Student: The target is a conserved domain protein from Campylobacter, possibly just one domain of it.

Target sequence: MRKILILTLICTTLFGKININDASRYELMTLGKISAGQADMLINFRKNREITDVTDLRVITGFEKYDTEILEKNFDFSPKAVQEIPKKT

Starting nanobody: EVQLVESGGGLVQAGGSLRLSCAASGSITNVLLSRWYRQAPGKQRELVASIFSDGYTHYVDSVKGRFTISRDNAENTLYLQMNSLKPEDTAVYYCWDLAYDGTYRDYWGQGTQVTVSS

Folding the sequences together gives this model.
Amino acid sequence: MRKILILTLICTTLFGKININDASRYELMTLGKISAGQADMLINFRKNREITDVTDLRVITGFEKYDTEILEKNFDFSPKAVQEIPKKT
Amino acid sequence: EVQLVESGGGLVQAGGSLRLSCAASGSITNVLLSRWYRQAPGKQRELVASIFSDGYTHYVDSVKGRFTISRDNAENTLYLQMNSLKPEDTAVYYCWDLAYDGTYRDYWGQGTQVTVSS
Repeated sequence: MRKILILTLICTTLFGKININDASRYELMTLGKISAGQADMLINFRKNREITDVTDLRVITGFEKYDTEILEKNFDFSPKAVQEIPKKT
Repeated sequence: EVQLVESGGGLVQAGGSLRLSCAASGSITNVLLSRWYRQAPGKQRELVASIFSDGYTHYVDSVKGRFTISRDNAENTLYLQMNSLKPEDTAVYYCWDLAYDGTYRDYWGQGTQVTVSS
């Protein structure tokens, strides 16, 4: 457990920031210092739209008083280069 | 079907001013966040300014002190006052609203051209 956490933090530091739209629930909680509930609300928000700026967080339930600098410091908020419309199956 | 429509774009000399407007064709319930984006030829769309339902505003560094975003909630109209315009501000400007009524919905305008000549 602790060794996995240390390796995760080292890899993130060495390889740059994880994009906020790709971050796992665990990465959001640990690197973003947010609750499971906050992580779940953020993940639900991004299901239907890309988060493209840190100020998007202000409209997400549970983030009204959150210090957005923590997420901005630890995650990449840059828009992804290409977005394709999901195909129907 | 509600649509956003931008107006107020045009040709202006460097150092000049323009005021962009964005009006919805109908009612949008519970707008949480409004933004202006811009896209110059051959470049990716970029955020310019944001205004939240509580009145908090945020600007990209390149427009701070020159541009002012505002919203008239009675008229349901979003504004961008652009002062001290530079040729680098030349782009198509888009308005965008994010609303919530049990689900998040976004609305885009079609864009208005702003051209700043030197």

Tutor: All the structures and binding effects we discuss are computed predictions, and none is a measurement.

Student: Numbering sequentially along each chain, what does Leu32Tyr in the nanobody's CDR1 do?

Tutor: It ranks worse than the start. Tyrosine puts a larger, hydroxyl-bearing ring in place of leucine, but neither design has a reliable predicted position on the target, so contacts cannot explain the drop.

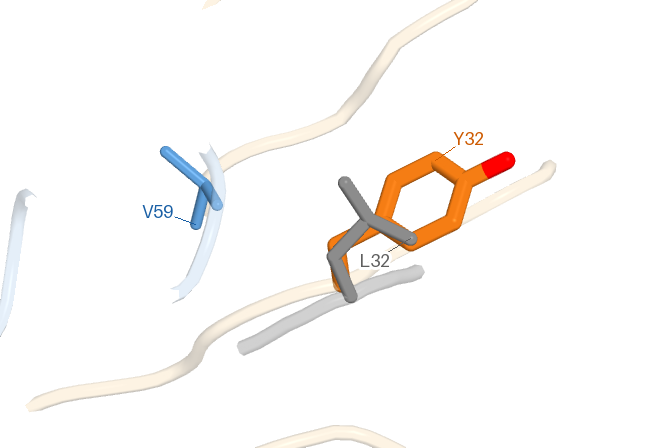
Leu32Tyr beside target Val59, with the old side chain gray, the new one orange and target residues blue. Each close-up shows one of several predicted models, with close polar atoms joined by dashes; the description keeps to bonds found in a majority of the models.

Student: What about Tyr104Ile, in CDR3?

Tutor: This mutant also ranks worse. Isoleucine lacks tyrosine's ring and hydroxyl, though with the binding mode still uncertain, I cannot say which matters.

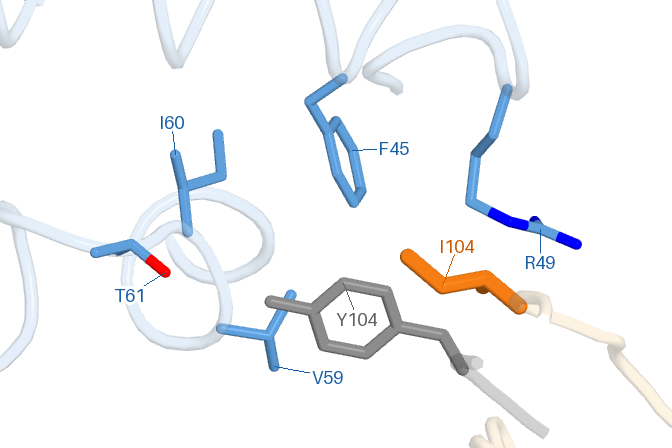
Tyr104Ile with target Phe45, Arg49, Val59, Ile60 and Thr61.

Student: And Leu32Phe?

Tutor: It ranks worse, again with no dependable placement. Both aromatic replacements fall behind leucine, which suggests that tyrosine's hydroxyl is not the sole problem. We keep the starting design.

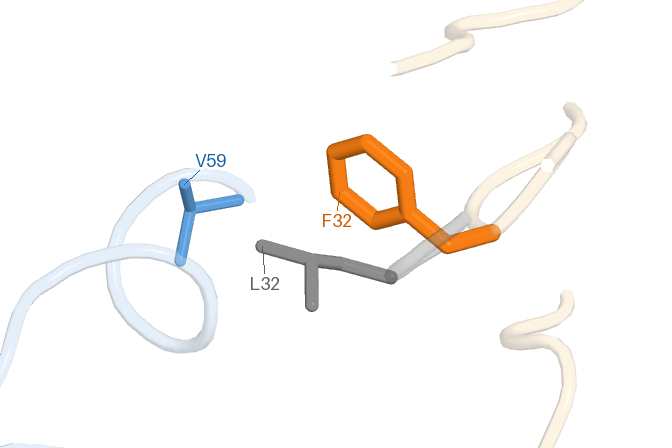
Leu32Phe near target Val59.

Student: How does Thr103Gly fare in CDR3?

Tutor: It ranks better and becomes the best design so far. The nanobody now has a credible predicted position, yet Gly103 has no lasting contact with the target. Glycine allows backbone angles that threonine disfavors, so it may help the loop present nearby Tyr104 and Asp106, which do reach the target.

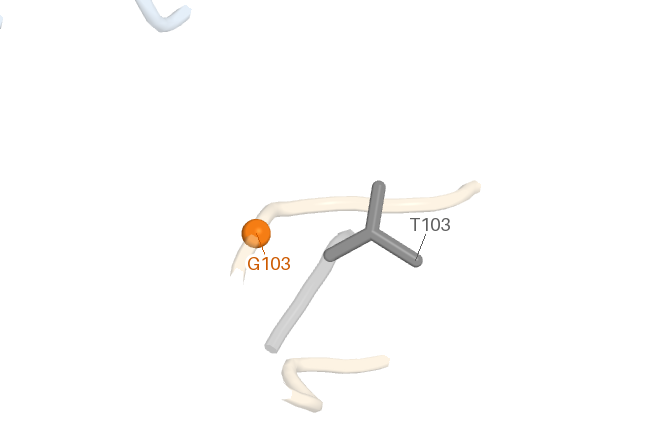
Thr103Gly, with no target residue near enough to draw.

Student: With Gly103 in place, what happens with Arg35Lys in CDR1?

Tutor: The mutant ranks far worse. Arg35 hydrogen-bonds to target Thr55 and forms a salt bridge with target Asp56, whereas the lysine version has no clear binding mode. The positive charge remains, so arginine's reach or hydrogen-bonding geometry may matter in these particular surroundings.

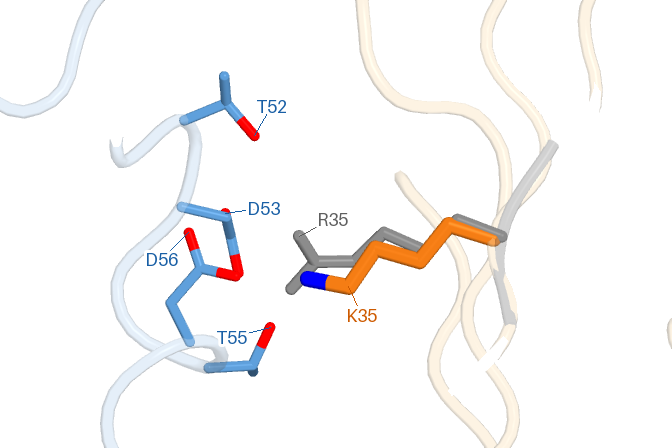
Arg35Lys laid onto the earlier design's pose, with target Thr52, Asp53, Thr55 and Asp56.

Student: Suppose Tyr104Ile and Asp106Trp go into CDR3 together.

Tutor: Together they rank far worse. Tyr104 lies against target Phe45 and makes backbone-mediated hydrogen bonds with target Arg49 and Val59, while Asp106 forms a salt bridge with that same arginine. The mutant gives up a hydroxyl-bearing ring and a negative charge, and its placement becomes uncertain. This pair alone cannot tell us which replacement costs more.

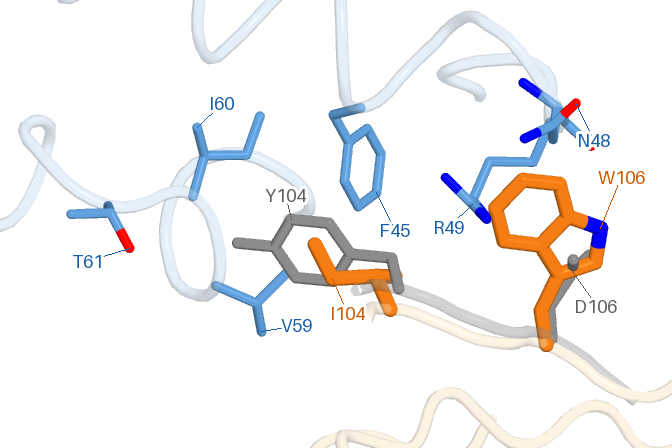
Tyr104Ile and Asp106Trp laid onto the earlier design's pose, with target Phe45, Asn48, Arg49, Val59, Ile60 and Thr61.

Student: What does Asp106Ser do by itself?

Tutor: It ranks far worse than the best design so far, and no convincing complex emerges. Serine is small and polar but neutral, so it cannot reproduce the salt bridge to target Arg49. That charge pairing probably helps anchor CDR3.

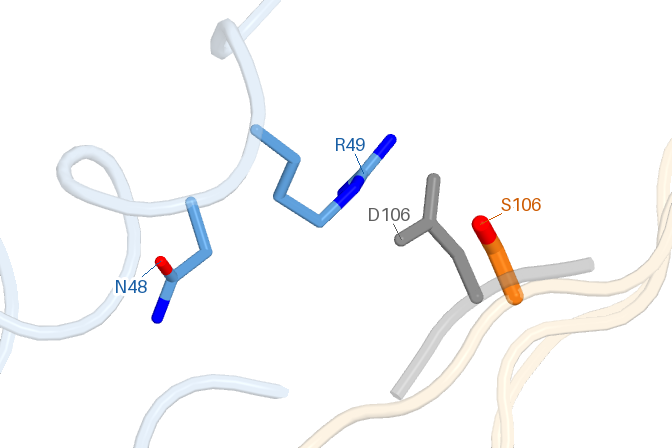
Asp106Ser near target Asn48 and Arg49.

Student: How about Phe52Asp, in CDR2?

Tutor: That one ranks worse, although it keeps a defined binding mode. Phe52 rests against target Thr55, Arg58 and Val59. Aspartate touches only the arginine, adding a salt bridge to it.

Elsewhere, nanobody Leu33 gains contact with target Thr55, Arg45 with target Gln83, and Ser50 hydrogen-bonds to target Asp53. However, nanobody Tyr37 and Gln39 lose their hydrogen bonds to target Thr52 and the Gln83 backbone, and Gln3 leaves target Lys88. The new charge pair apparently cannot repay the lost nonpolar packing and these shifts.

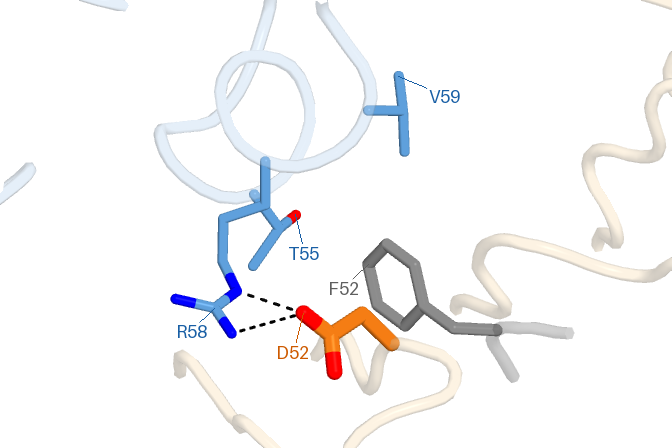
Phe52Asp with target Thr55, Arg58 and Val59.

Student: And Phe52Trp at the same spot?

Tutor: The result ranks far worse, with no reliable placement. Tryptophan keeps the aromatic character, but its double ring may be too bulky for the space against target Thr55, Arg58 and Val59.

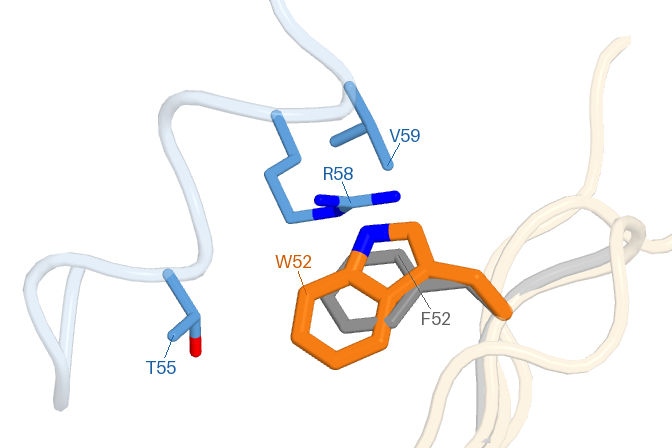
Phe52Trp laid onto the earlier design's pose, with target Thr55, Arg58 and Val59.

Student: What comes of His58Arg, also in CDR2?

Tutor: It too ranks far worse. The histidine sits against target Thr55, and with arginine the prediction no longer settles on a binding mode. A long, charged side chain may fit poorly where the compact ring lies.

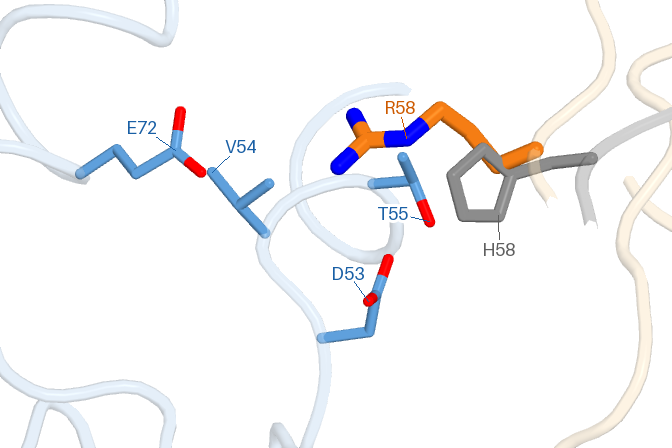
His58Arg near target Asp53, Val54, Thr55 and Glu72.

Student: What about Asp106Trp alone, leaving Tyr104 as it is?

Tutor: This mutant ranks far worse and has no trustworthy placement, so the replacement is damaging even without Tyr104Ile. Tryptophan could in principle stack on target Arg49, but it cannot form aspartate's salt bridge. A small and a large neutral residue both do badly here, pointing to the missing charge.

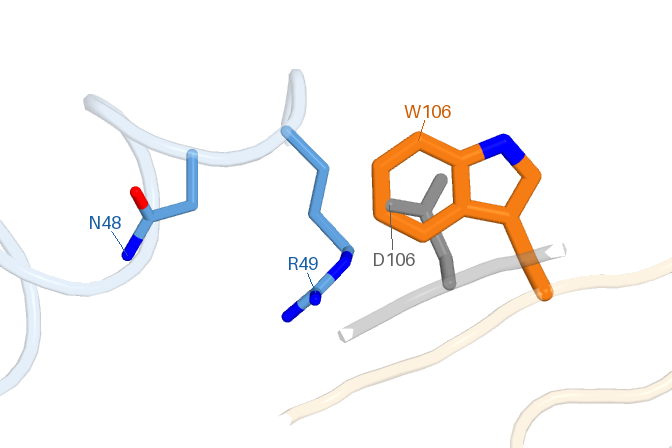
Asp106Trp beside target Asn48 and Arg49.

Student: Where does Arg35Tyr land?

Tutor: It ranks far worse, leaving the binding mode unresolved. Tyrosine can hydrogen-bond, as Arg35 does with target Thr55, but it has no positive charge for target Asp56. Its rigid ring may also sit awkwardly there.

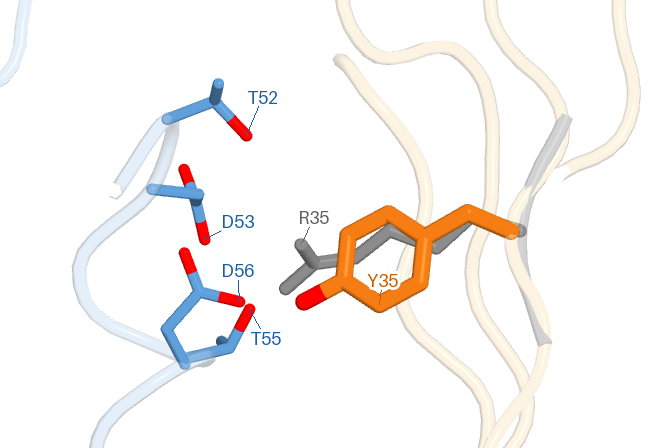
Arg35Tyr laid onto the earlier design's pose, with target Thr52, Asp53, Thr55 and Asp56.

Student: What if CDR2 takes Phe52Gln and Tyr56Asp together?

Tutor: That combination ranks far worse and yields no credible complex. Both original rings lean on target Arg58, and Phe52 also covers target Thr55 and Val59. Polar replacements plausibly strip away useful packing, even with a negative charge on offer to the arginine, though their separate effects are unknown. The best design so far still carries only Thr103Gly.

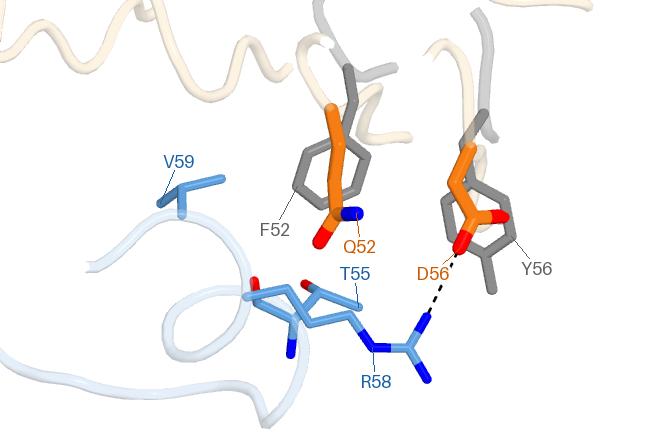
Phe52Gln and Tyr56Asp with target Thr55, Arg58 and Val59.

Student: And Arg35Lys combined with Phe52Leu?

Tutor: This pair ranks far better, and both replacements are carried forward. Where Arg35 engages target Thr55 and Asp56, Lys35 hydrogen-bonds to target Thr52 and forms salt bridges with both Asp53 and Asp56. Leu52 keeps phenylalanine's contacts with target Thr55 and Arg58 but lets go of Val59.

Around them, nanobody Leu33 settles against target Thr55 and Asp56, and Leu47 against target Thr52. Nanobody Gln39 loses its hydrogen bond to the target's Gln83 backbone, His58 leaves target Thr55, and Leu98 leaves target Val59.

Since Arg35Lys alone ranks far worse, context matters. The smaller leucine may let the surfaces shift so that lysine reaches both aspartates. We have no mutant with Phe52Leu alone, so the credit belongs to the pair.

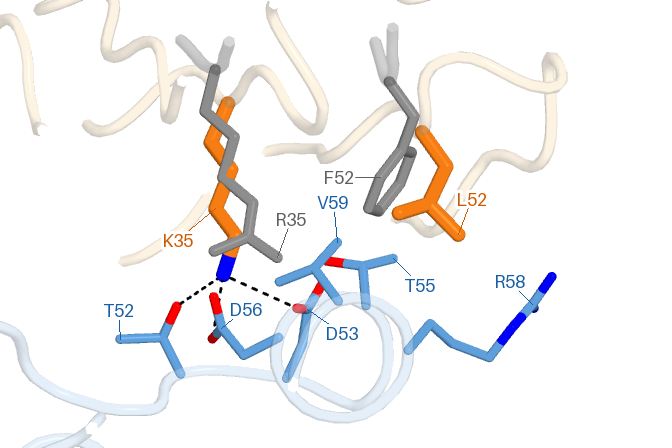
Arg35Lys and Phe52Leu with target Thr52, Asp53, Thr55, Asp56, Arg58 and Val59.

Student: On that background, what does His58Asp do?

Tutor: It ranks far worse than the best design so far, and its placement is uncertain. His58 now touches target Asp53 and hydrogen-bonds to it, so an aspartate would probably face a like charge. Arginine also does badly here on the earlier background, suggesting that histidine's shape matters as well.

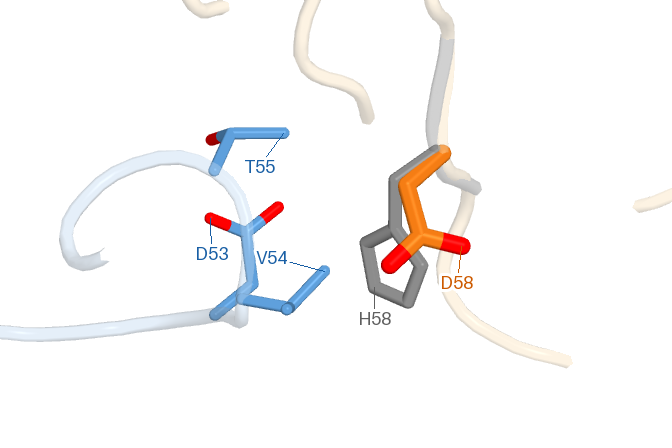
His58Asp laid onto the earlier design's pose, with target Asp53, Val54 and Thr55.

Student: How does Leu33Phe in CDR1 compare?

Tutor: Leu33Phe ranks far worse, with no well-defined complex. The leucine nestles against target Thr55, Asp56 and Val59. Phenylalanine is hydrophobic too, but its larger, flat ring may crowd this stretch of helix.

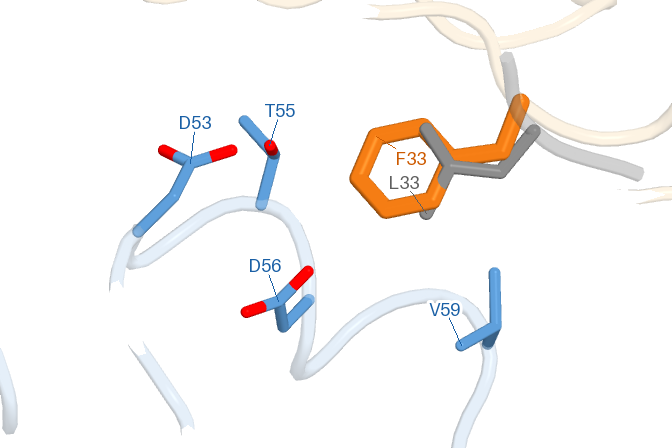
Leu33Phe with target Asp53, Thr55, Asp56 and Val59.

Student: What about Ile28Leu, also in CDR1?

Tutor: It ranks better, and we keep it. Neither residue touches the target consistently, so contacts do not explain the gain. Moving the side chain's branch point might subtly alter the loop's shape.

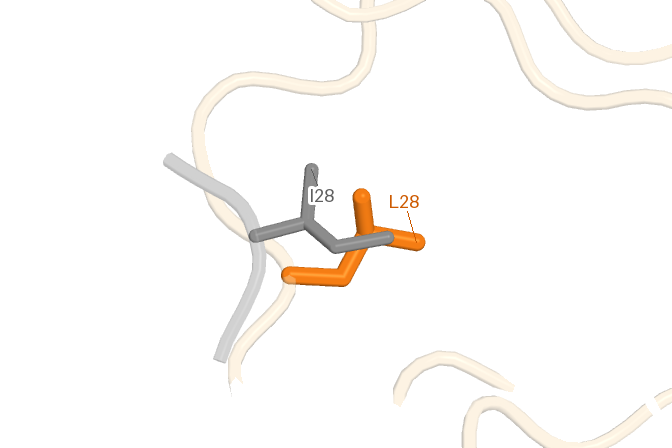
Ile28Leu, with no target residue within drawing range.

Student: Which design is best overall?

Tutor: The one carrying Ile28Leu, Arg35Lys, Phe52Leu and Thr103Gly. It ranks far better than the start and has a confidently predicted interface.

Final nanobody: EVQLVESGGGLVQAGGSLRLSCAASGSLTNVLLSKWYRQAPGKQRELVASILSDGYTHYVDSVKGRFTISRDNAENTLYLQMNSLKPEDTAVYYCWDLAYDGGYRDYWGQGTQVTVSS

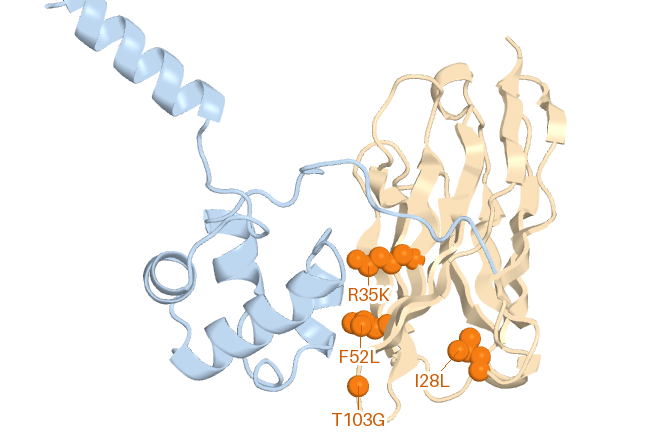
The whole final complex, with the target pale blue, the nanobody pale orange and side chains that differ from the start as orange spheres.

Student: So what does this target want from a binder?

Tutor: The predictions favor complementary charges at separate sites. Nanobody Lys35 pairs with target Asp53 and Asp56, a benefit seen alongside Leu52, while nanobody Asp106 pairs with target Arg49. Hydrogen-bonding side chains support the acidic site: Tyr37 for target Thr52, and Ser50 and His58 for target Asp53.

Along the target helix bearing Thr55, Arg58 and Val59, they favor moderately sized hydrophobic residues, namely nanobody Leu32, Leu33 and Leu52, with Tyr56 alongside. Nanobody Leu98 and Tyr104 cover target Phe45, and that tyrosine also hydrogen-bonds to the backbone of target Val59 and Thr61. In the framework, Arg45, Tyr94 and Trp108 meet the target loop around Ile85, though no mutant tests them. Away from the contacts, Gly103 and Leu28 are preferred, perhaps for loop shape.

The predictions argue against aromatic rings at nanobody positions 32 and 33, tyrosine at 35, tryptophan or aspartate at 52, arginine or aspartate at 58, isoleucine at 104, and losing the negative charge at 106.